# Refining a minibinder against a Bacillus DinB family protein

The starting design is a 64-residue minibinder that lays its first helix along a largely hydrophobic face of the target, a DinB family protein from an unclassified Bacillus. All structures and binding outcomes here are computed, with no experimental measurements behind them.

Target sequence: MENVIDGINRWIGFIPEEFNQMTEKELNHRPLTHKWSKKEILGHLCDSAVNNMNRFIKIQYEEQPYVIQSYNQDQWVLIQKYQDRPLDEVINLFCTLNKQIINIIANTPNDKLSNLCDIGNNQQQSLE

Starting design: GRLSAREQIRRIAASMVLGIVIISARFDGNLDREEVEEIIKEFSPFLSEEQKRAVREYIEELFQ

Backbone model:
Amino acid sequence: MENVIDGINRWIGFIPEEFNQMTEKELNHRPLTHKWSKKEILGHLCDSAVNNMNRFIKIQYEEQPYVIQSYNQDQWVLIQKYQDRPLDEVINLFCTLNKQIINIIANTPNDKLSNLCDIGNNQQQSLE
Amino acid sequence: GRLSAREQIRRIAASMVLGIVIISARFDGNLDREEVEEIIKEFSPFLSEEQKRAVREYIEELFQ
């Protein structure tokens, strides 16, 4: 667990540096009508963090095997309207959610780490 | 597939880290292919074979 916690801690700090160097025009530009802008991609990382936080909590208490559910990431980004939010708000949300994920993982007891999970049939987690 | 919570947390967390790294490399340009490959190597033991394949496809697209 330490390796993944250290990885999250190490890399979440680079996001503010990189995004704060961009103009609002760059942040909001969609390279194609069906592709997310850079700000929407950051927003998707927030949505992903919310859903992963939910998963990391539920695997500790739900009846085993806990069946991990996918979510509709396109609908989440659409509904969240990240294009309309100030960048600093999205960055703060990203950092706060990922720090909370670190806390959840770090506090997970070893006996809960043995709980069984099942990945549903349509559950491939994309890195994008 | 059926996994322990330990294994599933490792997979999801490694995927989260690699997603951040790939986005950083795409937008910043300061990470070259070798640097990205080293980070992937650090976290690839936590990935499924399908995730490794997806990451490889992204890297090939990113550094064409």

Residues are the binder's unless marked as the target's. A short N-terminal strand pairs with target C117. Helix 1 runs from target L113 past F56 and W11 to K38, helix 2 lies near target N3 and V4, and helix 3 reaches target L127. Each step edits the best design so far, called the reference.

## Step 1

Given F46->Y, the variant is expected to surpass the reference in binding. In helix 2, F46 rests against target N3 and V4. Tyrosine keeps the V4 contact and hydrogen-bonds to N3, so its hydroxyl probably supplies a partner for that polar residue. The edit carries forward.

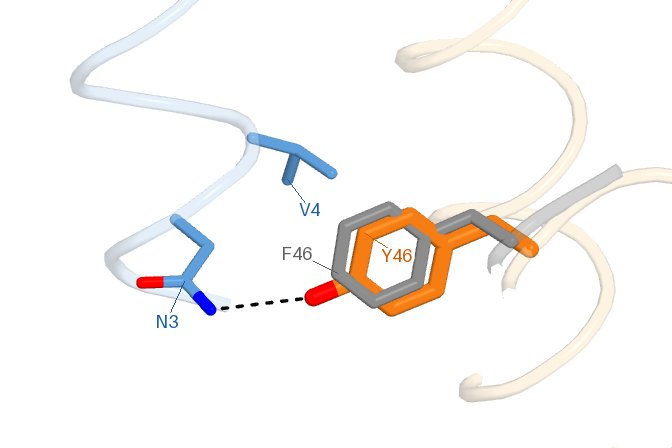
F46->Y beside target N3 and V4, with the old side chain gray, the new one orange and target residues blue. Only one of the repeated predictions is pictured each time, with dashes for its possible hydrogen bonds; only those that persist from model to model count as bonds in the text.

## Step 2

The G1->S + F43->Y mutant looks like an improvement in predicted binding. S1 keeps glycine's backbone hydrogen bond to target I119. In helix 2, F43 lies against target G7, whereas Y43 only grazes N3 and G7. These contacts do not explain the gain, but both edits carry forward.

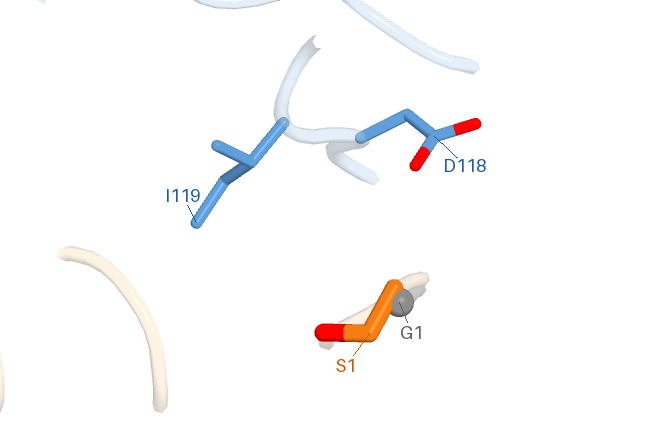
G1->S near target D118 and I119.

## Step 3

Binding under A5->S is predicted to be severely impaired, and no reliable pose emerges. At the start of helix 1, A5 nestles among target I59, L113 and N115, forming backbone hydrogen bonds to the latter two. A hydroxyl may be costly to bury in this snug, partly hydrophobic spot.

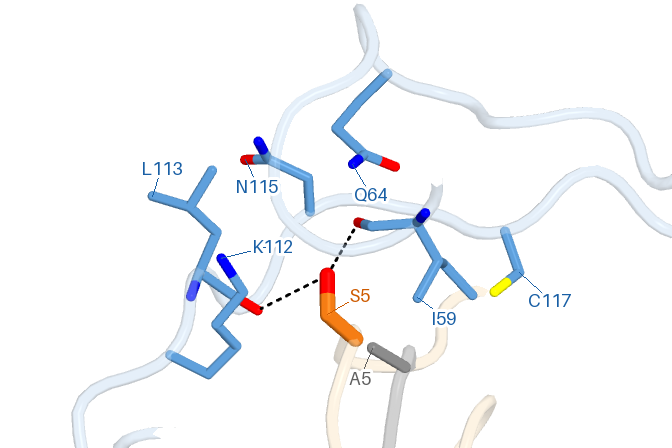
A5->S among target I59, L113, N115 and C117.

## Step 4

For R6->I, computed binding is far weaker than the reference's. Like arginine, isoleucine touches target M1 and L113 and keeps the backbone bond to L113. Nearby R10 loses target M1, but the contacts hardly account for so large a drop.

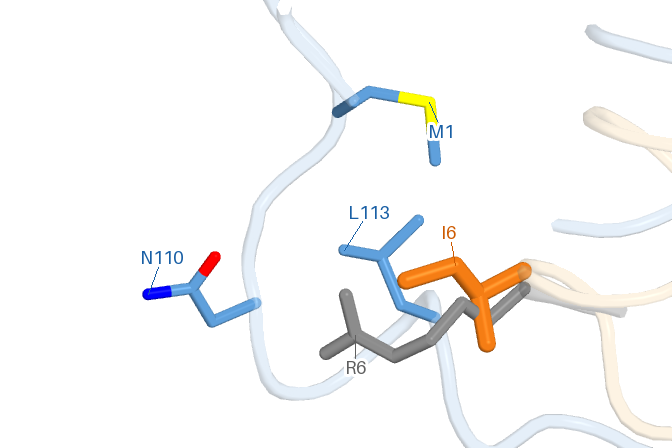
R6->I beside target M1, N110 and L113.

## Step 5

Introducing R6->F + A14->Y is expected to lower binding sharply, leaving no dependable pose. Both edits put rings on helix 1, where R6 meets target M1 and L113 and A14 only brushes target V4. Either ring might crowd the interface, though step 4 casts suspicion on losing arginine.

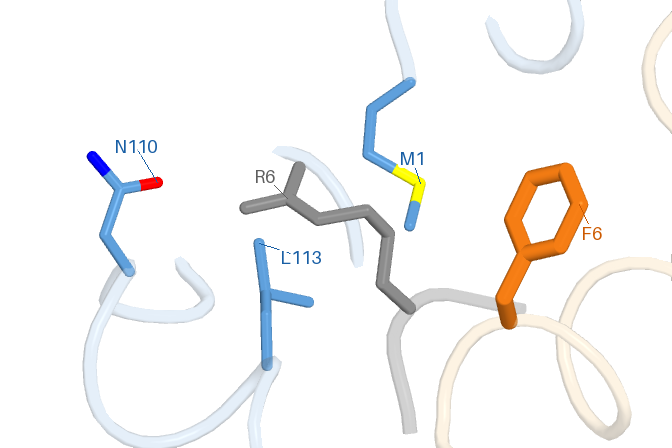
R6->F near target M1, N110 and L113, with the variant laid onto the earlier design's pose.

## Step 6

Given I20->F + I23->Q + S48->I, the variant is expected to bind better than the reference. Midway along helix 1, F20 keeps target W11 and F94 while trading I15 for I8 and L45, plausibly filling this hydrophobic hollow more fully. Q23 keeps target I41, gives up F19 and L45, and hydrogen-bonds to E128.

Loop residue I48 reaches target I119, where serine made no lasting contact. Y43 also gains a hydrogen bond to the backbone of target N3. No single edit can claim the credit, and all three carry forward.

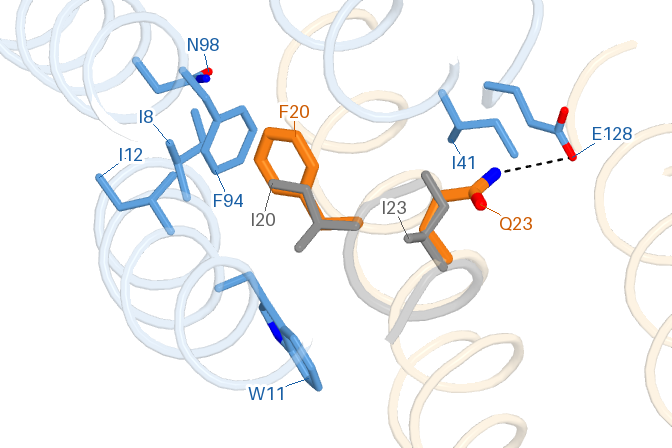
I20->F + I23->Q among target I8, W11, I41, F94 and E128.

## Step 7

The A5->R mutant looks like a large step backward in predicted binding. Arginine keeps alanine's contacts, adds target Q60, K112 and C117, and hydrogen-bonds to the backbone of target I59. However, Q8 loses target I68, I12 loses target N52, and S24 loses its bond to target E18. The bulkier side chain seems to unsettle the rest of the helix.

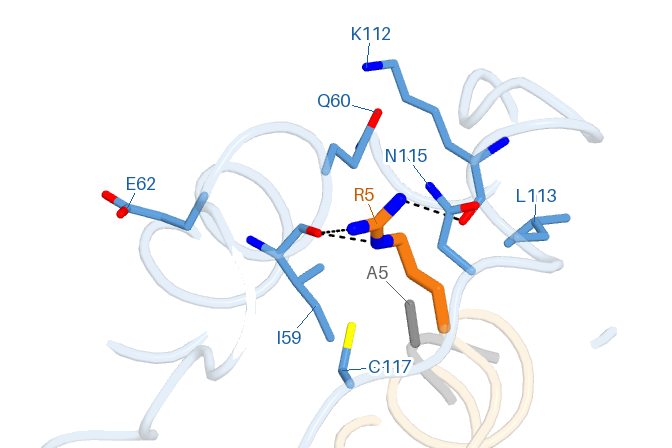
A5->R among target I59, Q60, K112, L113 and N115.

## Step 8

Binding under A5->R + L31->I + E50->D is predicted to be impaired. R5 hydrogen-bonds to the backbones of target I59 and E62, but Q8, I12 and S24 suffer the same losses as in step 7. Loop residue 31 moves from target W11 to F14, and D50 in helix 3 merely grazes target Q123, where glutamate had no stable partner.

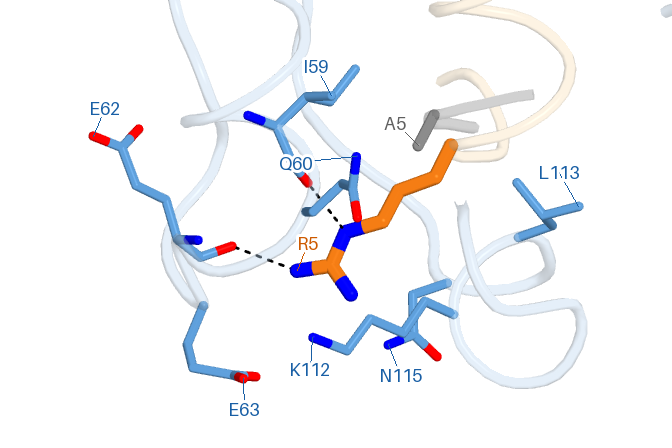
A5->R near target I59, E62, K112 and L113.

## Step 9

For A14->L + F27->Y + Y58->R, computed binding is much weaker than the reference's, and the pose shifts. L14 finds no steady partner. At the far end of helix 1, Y27 keeps target K38 and I41 but exchanges F19 and M22 for P31 and S37. Residue 58 gives up target L127 and only skims S126. Losing these hydrophobic contacts may contribute.

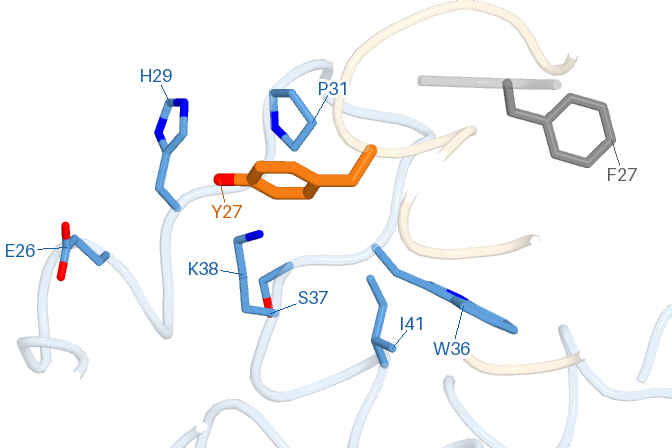
F27->Y near target P31, S37, K38 and I41, with the old binder laid onto the new pose.

## Step 10

Introducing Q8->L is expected to lower binding greatly. In helix 1, Q8 spans target I59, I68 and C117, while leucine reaches only the latter two. Neighboring I9 also loses target I59. Glutamine's longer, unbranched shape may matter more here than added hydrophobicity.

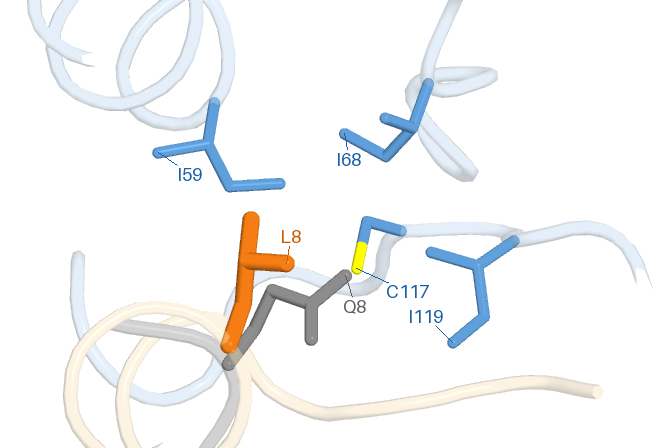
Q8->L among target I59, I68, C117 and I119.

## Step 11

Given A5->V + V21->I + Y43->H, the variant is expected to fall far short of the reference in binding. V5 keeps alanine's contacts, and I21 still meets target W11. H43, however, loses tyrosine's hold on target N3 and V4, and S1 loses its bond to target I119. Bulk at position 5 and the detached residue 43 are both plausible causes.

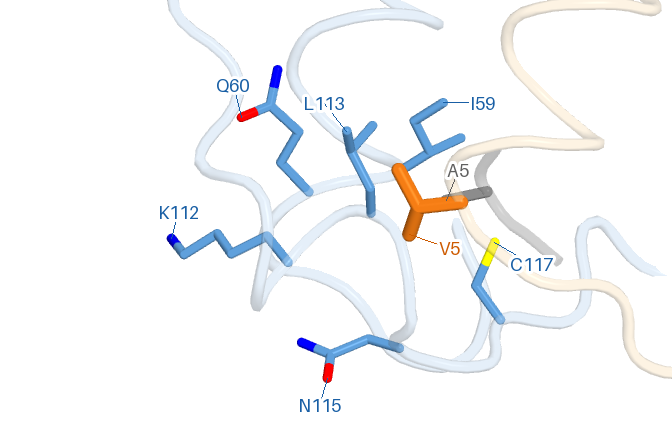
A5->V among target I59, L113, N115 and C117.

## Step 12

The S4->T mutant looks like a wash in predicted binding. Either side chain on this strand only brushes target L113, N115 and C117, so the extra methyl probably has little to do. The reference stays.

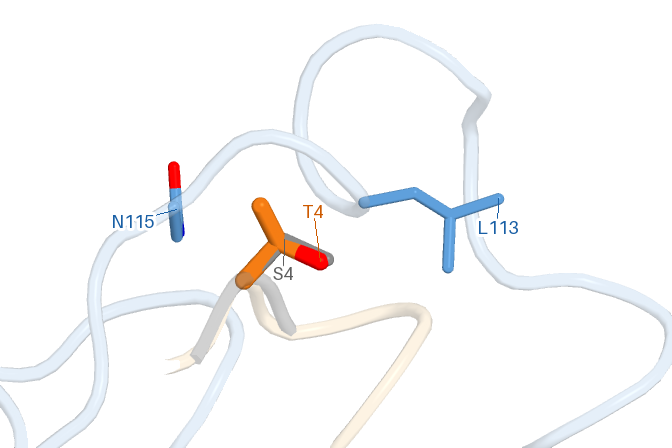
S4->T beside target L113 and N115.

## Step 13

Binding under L18->I + V21->I + D28->H is predicted to be roughly preserved. Residue 18 loses a faint touch on target L127, and I21 keeps target W11. In the loop, H28 replaces aspartate's like-charge approach to target E18 with a hydrogen bond to its backbone. Y43 loses its bond to target N3, possibly offsetting that relief. The reference stays.

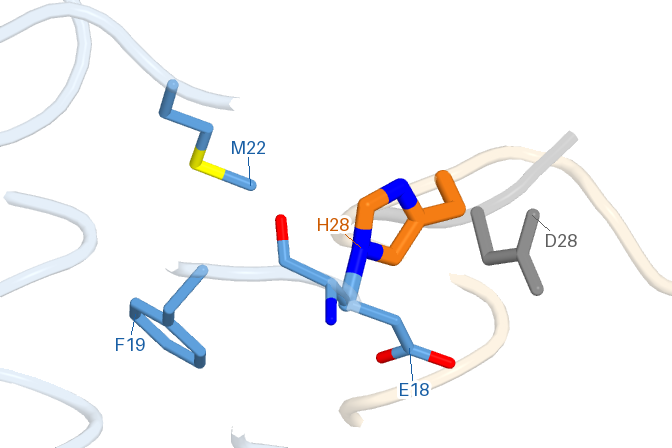
H28 from the D28->H edit near target E18, F19 and M22.

## Step 14

For A5->R + V21->A, computed binding is far weaker than the reference's. A21 still touches target W11. R5 reaches target Q60 and the backbone of I59, but loses alanine's backbone bonds to target L113 and N115. Again, arginine appears too large for the site.

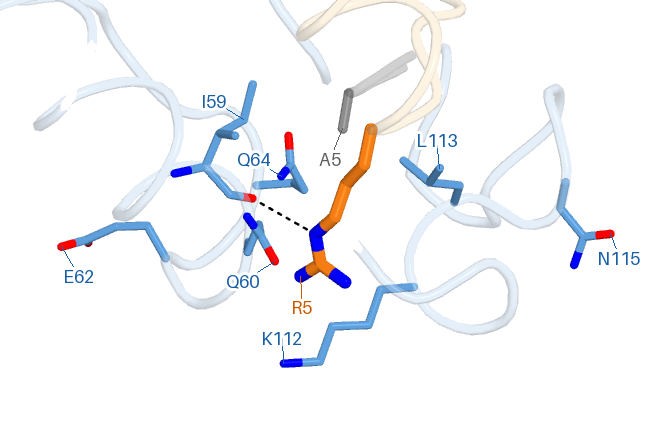
A5->R near target I59, Q60, L113 and N115.

## Step 15

Introducing R6->Q + Q23->A + E42->L is expected to lower binding. Q6 retains arginine's contacts, but A23 forfeits the hydrogen bond to target E128 and scarcely reaches I41. In helix 2, L42 loses glutamate's slight touch on target N3. The trimmed side chain at 23 may contribute, as may the missing arginine.

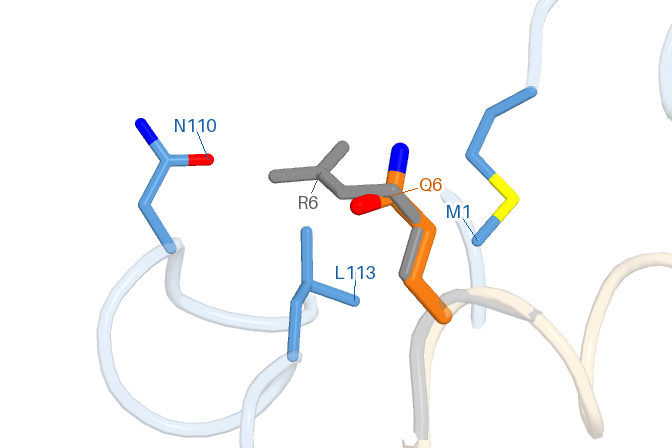
R6->Q beside target M1, N110 and L113.

## Step 16

Given A5->V + Q23->E, the variant is expected to fall short of the reference in binding. V5 adds target K112 but loses the backbone bond to L113. E23 lies against target I41 and L45 without glutamine's bond to E128, perhaps because the two acids repel.

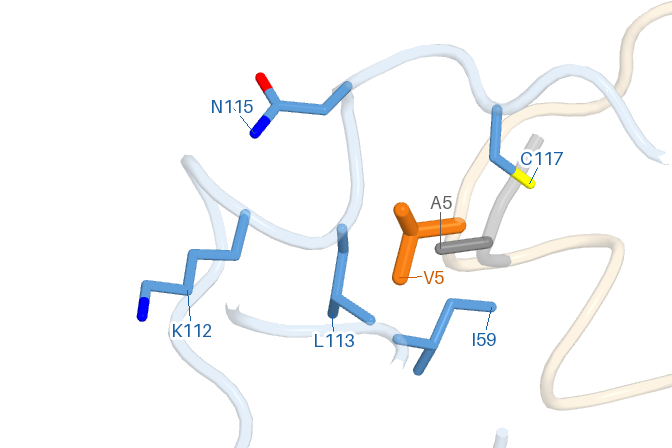
A5->V among target I59, K112, L113 and N115.

## Step 17

The R11->K + F20->L + D28->E mutant looks like a major setback in predicted binding, with no trustworthy pose. R11 in helix 1 only skims target I68 and Q125, and glutamate retains the negative charge at 28. Removing F20's ring from beside target W11 and F94 is the likeliest cause, though it is not tested alone.

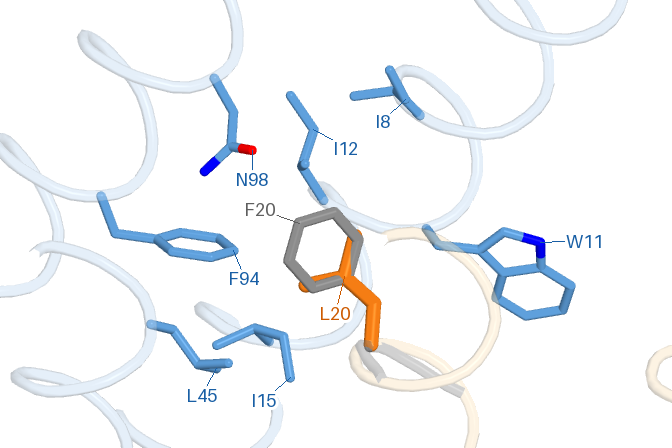
F20->L among target I8, W11, L45 and F94.

## What this target wants

The best design is the one from step 6, carrying G1->S + I20->F + I23->Q + F43->Y + F46->Y + S48->I. It is predicted to bind far better than the start, with a confidently modelled interface.

Final design: SRLSAREQIRRIAASMVLGFVIQSARFDGNLDREEVEEIIKEYSPYLIEEQKRAVREYIEELFQ

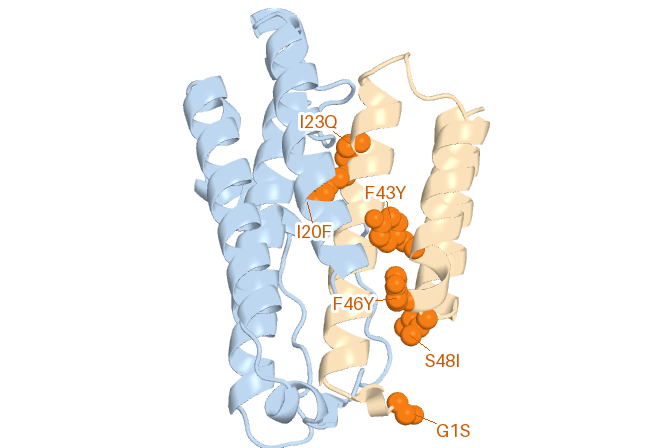
The final complex, with the target pale blue, the binder pale orange and side chains that differ from the start as orange spheres.

The predictions favor an N-terminal segment that hydrogen-bonds to the backbones of target L113, N115, C117 and I119, with small, nonpolar alanine at 5, arginine at 6 and glutamine at 8. Hydrophobic I9, I12, M16 and V17 line the central face, though they are never edited.

Further along, the predictions favor phenylalanine at 20 by target W11 and F94, and at 27 by target F19 and M22. Neutral, polar Q23 faces target E128, I48 meets target I119, and Y43 and Y58 cover target N3 and L127. Support for these comes only from combined edits, whereas the predicted benefit of Y46's hydroxyl beside target N3 is isolated.

Conservative edits at 4, 18 and 21 appear tolerated. The predictions argue against bulk or polarity at 5, replacing R6, and leucine at 8, and more tentatively against shrinking F20 or putting an acid at 23. Extra contacts at one position are a poor bargain when the rest of the helix loses its fit.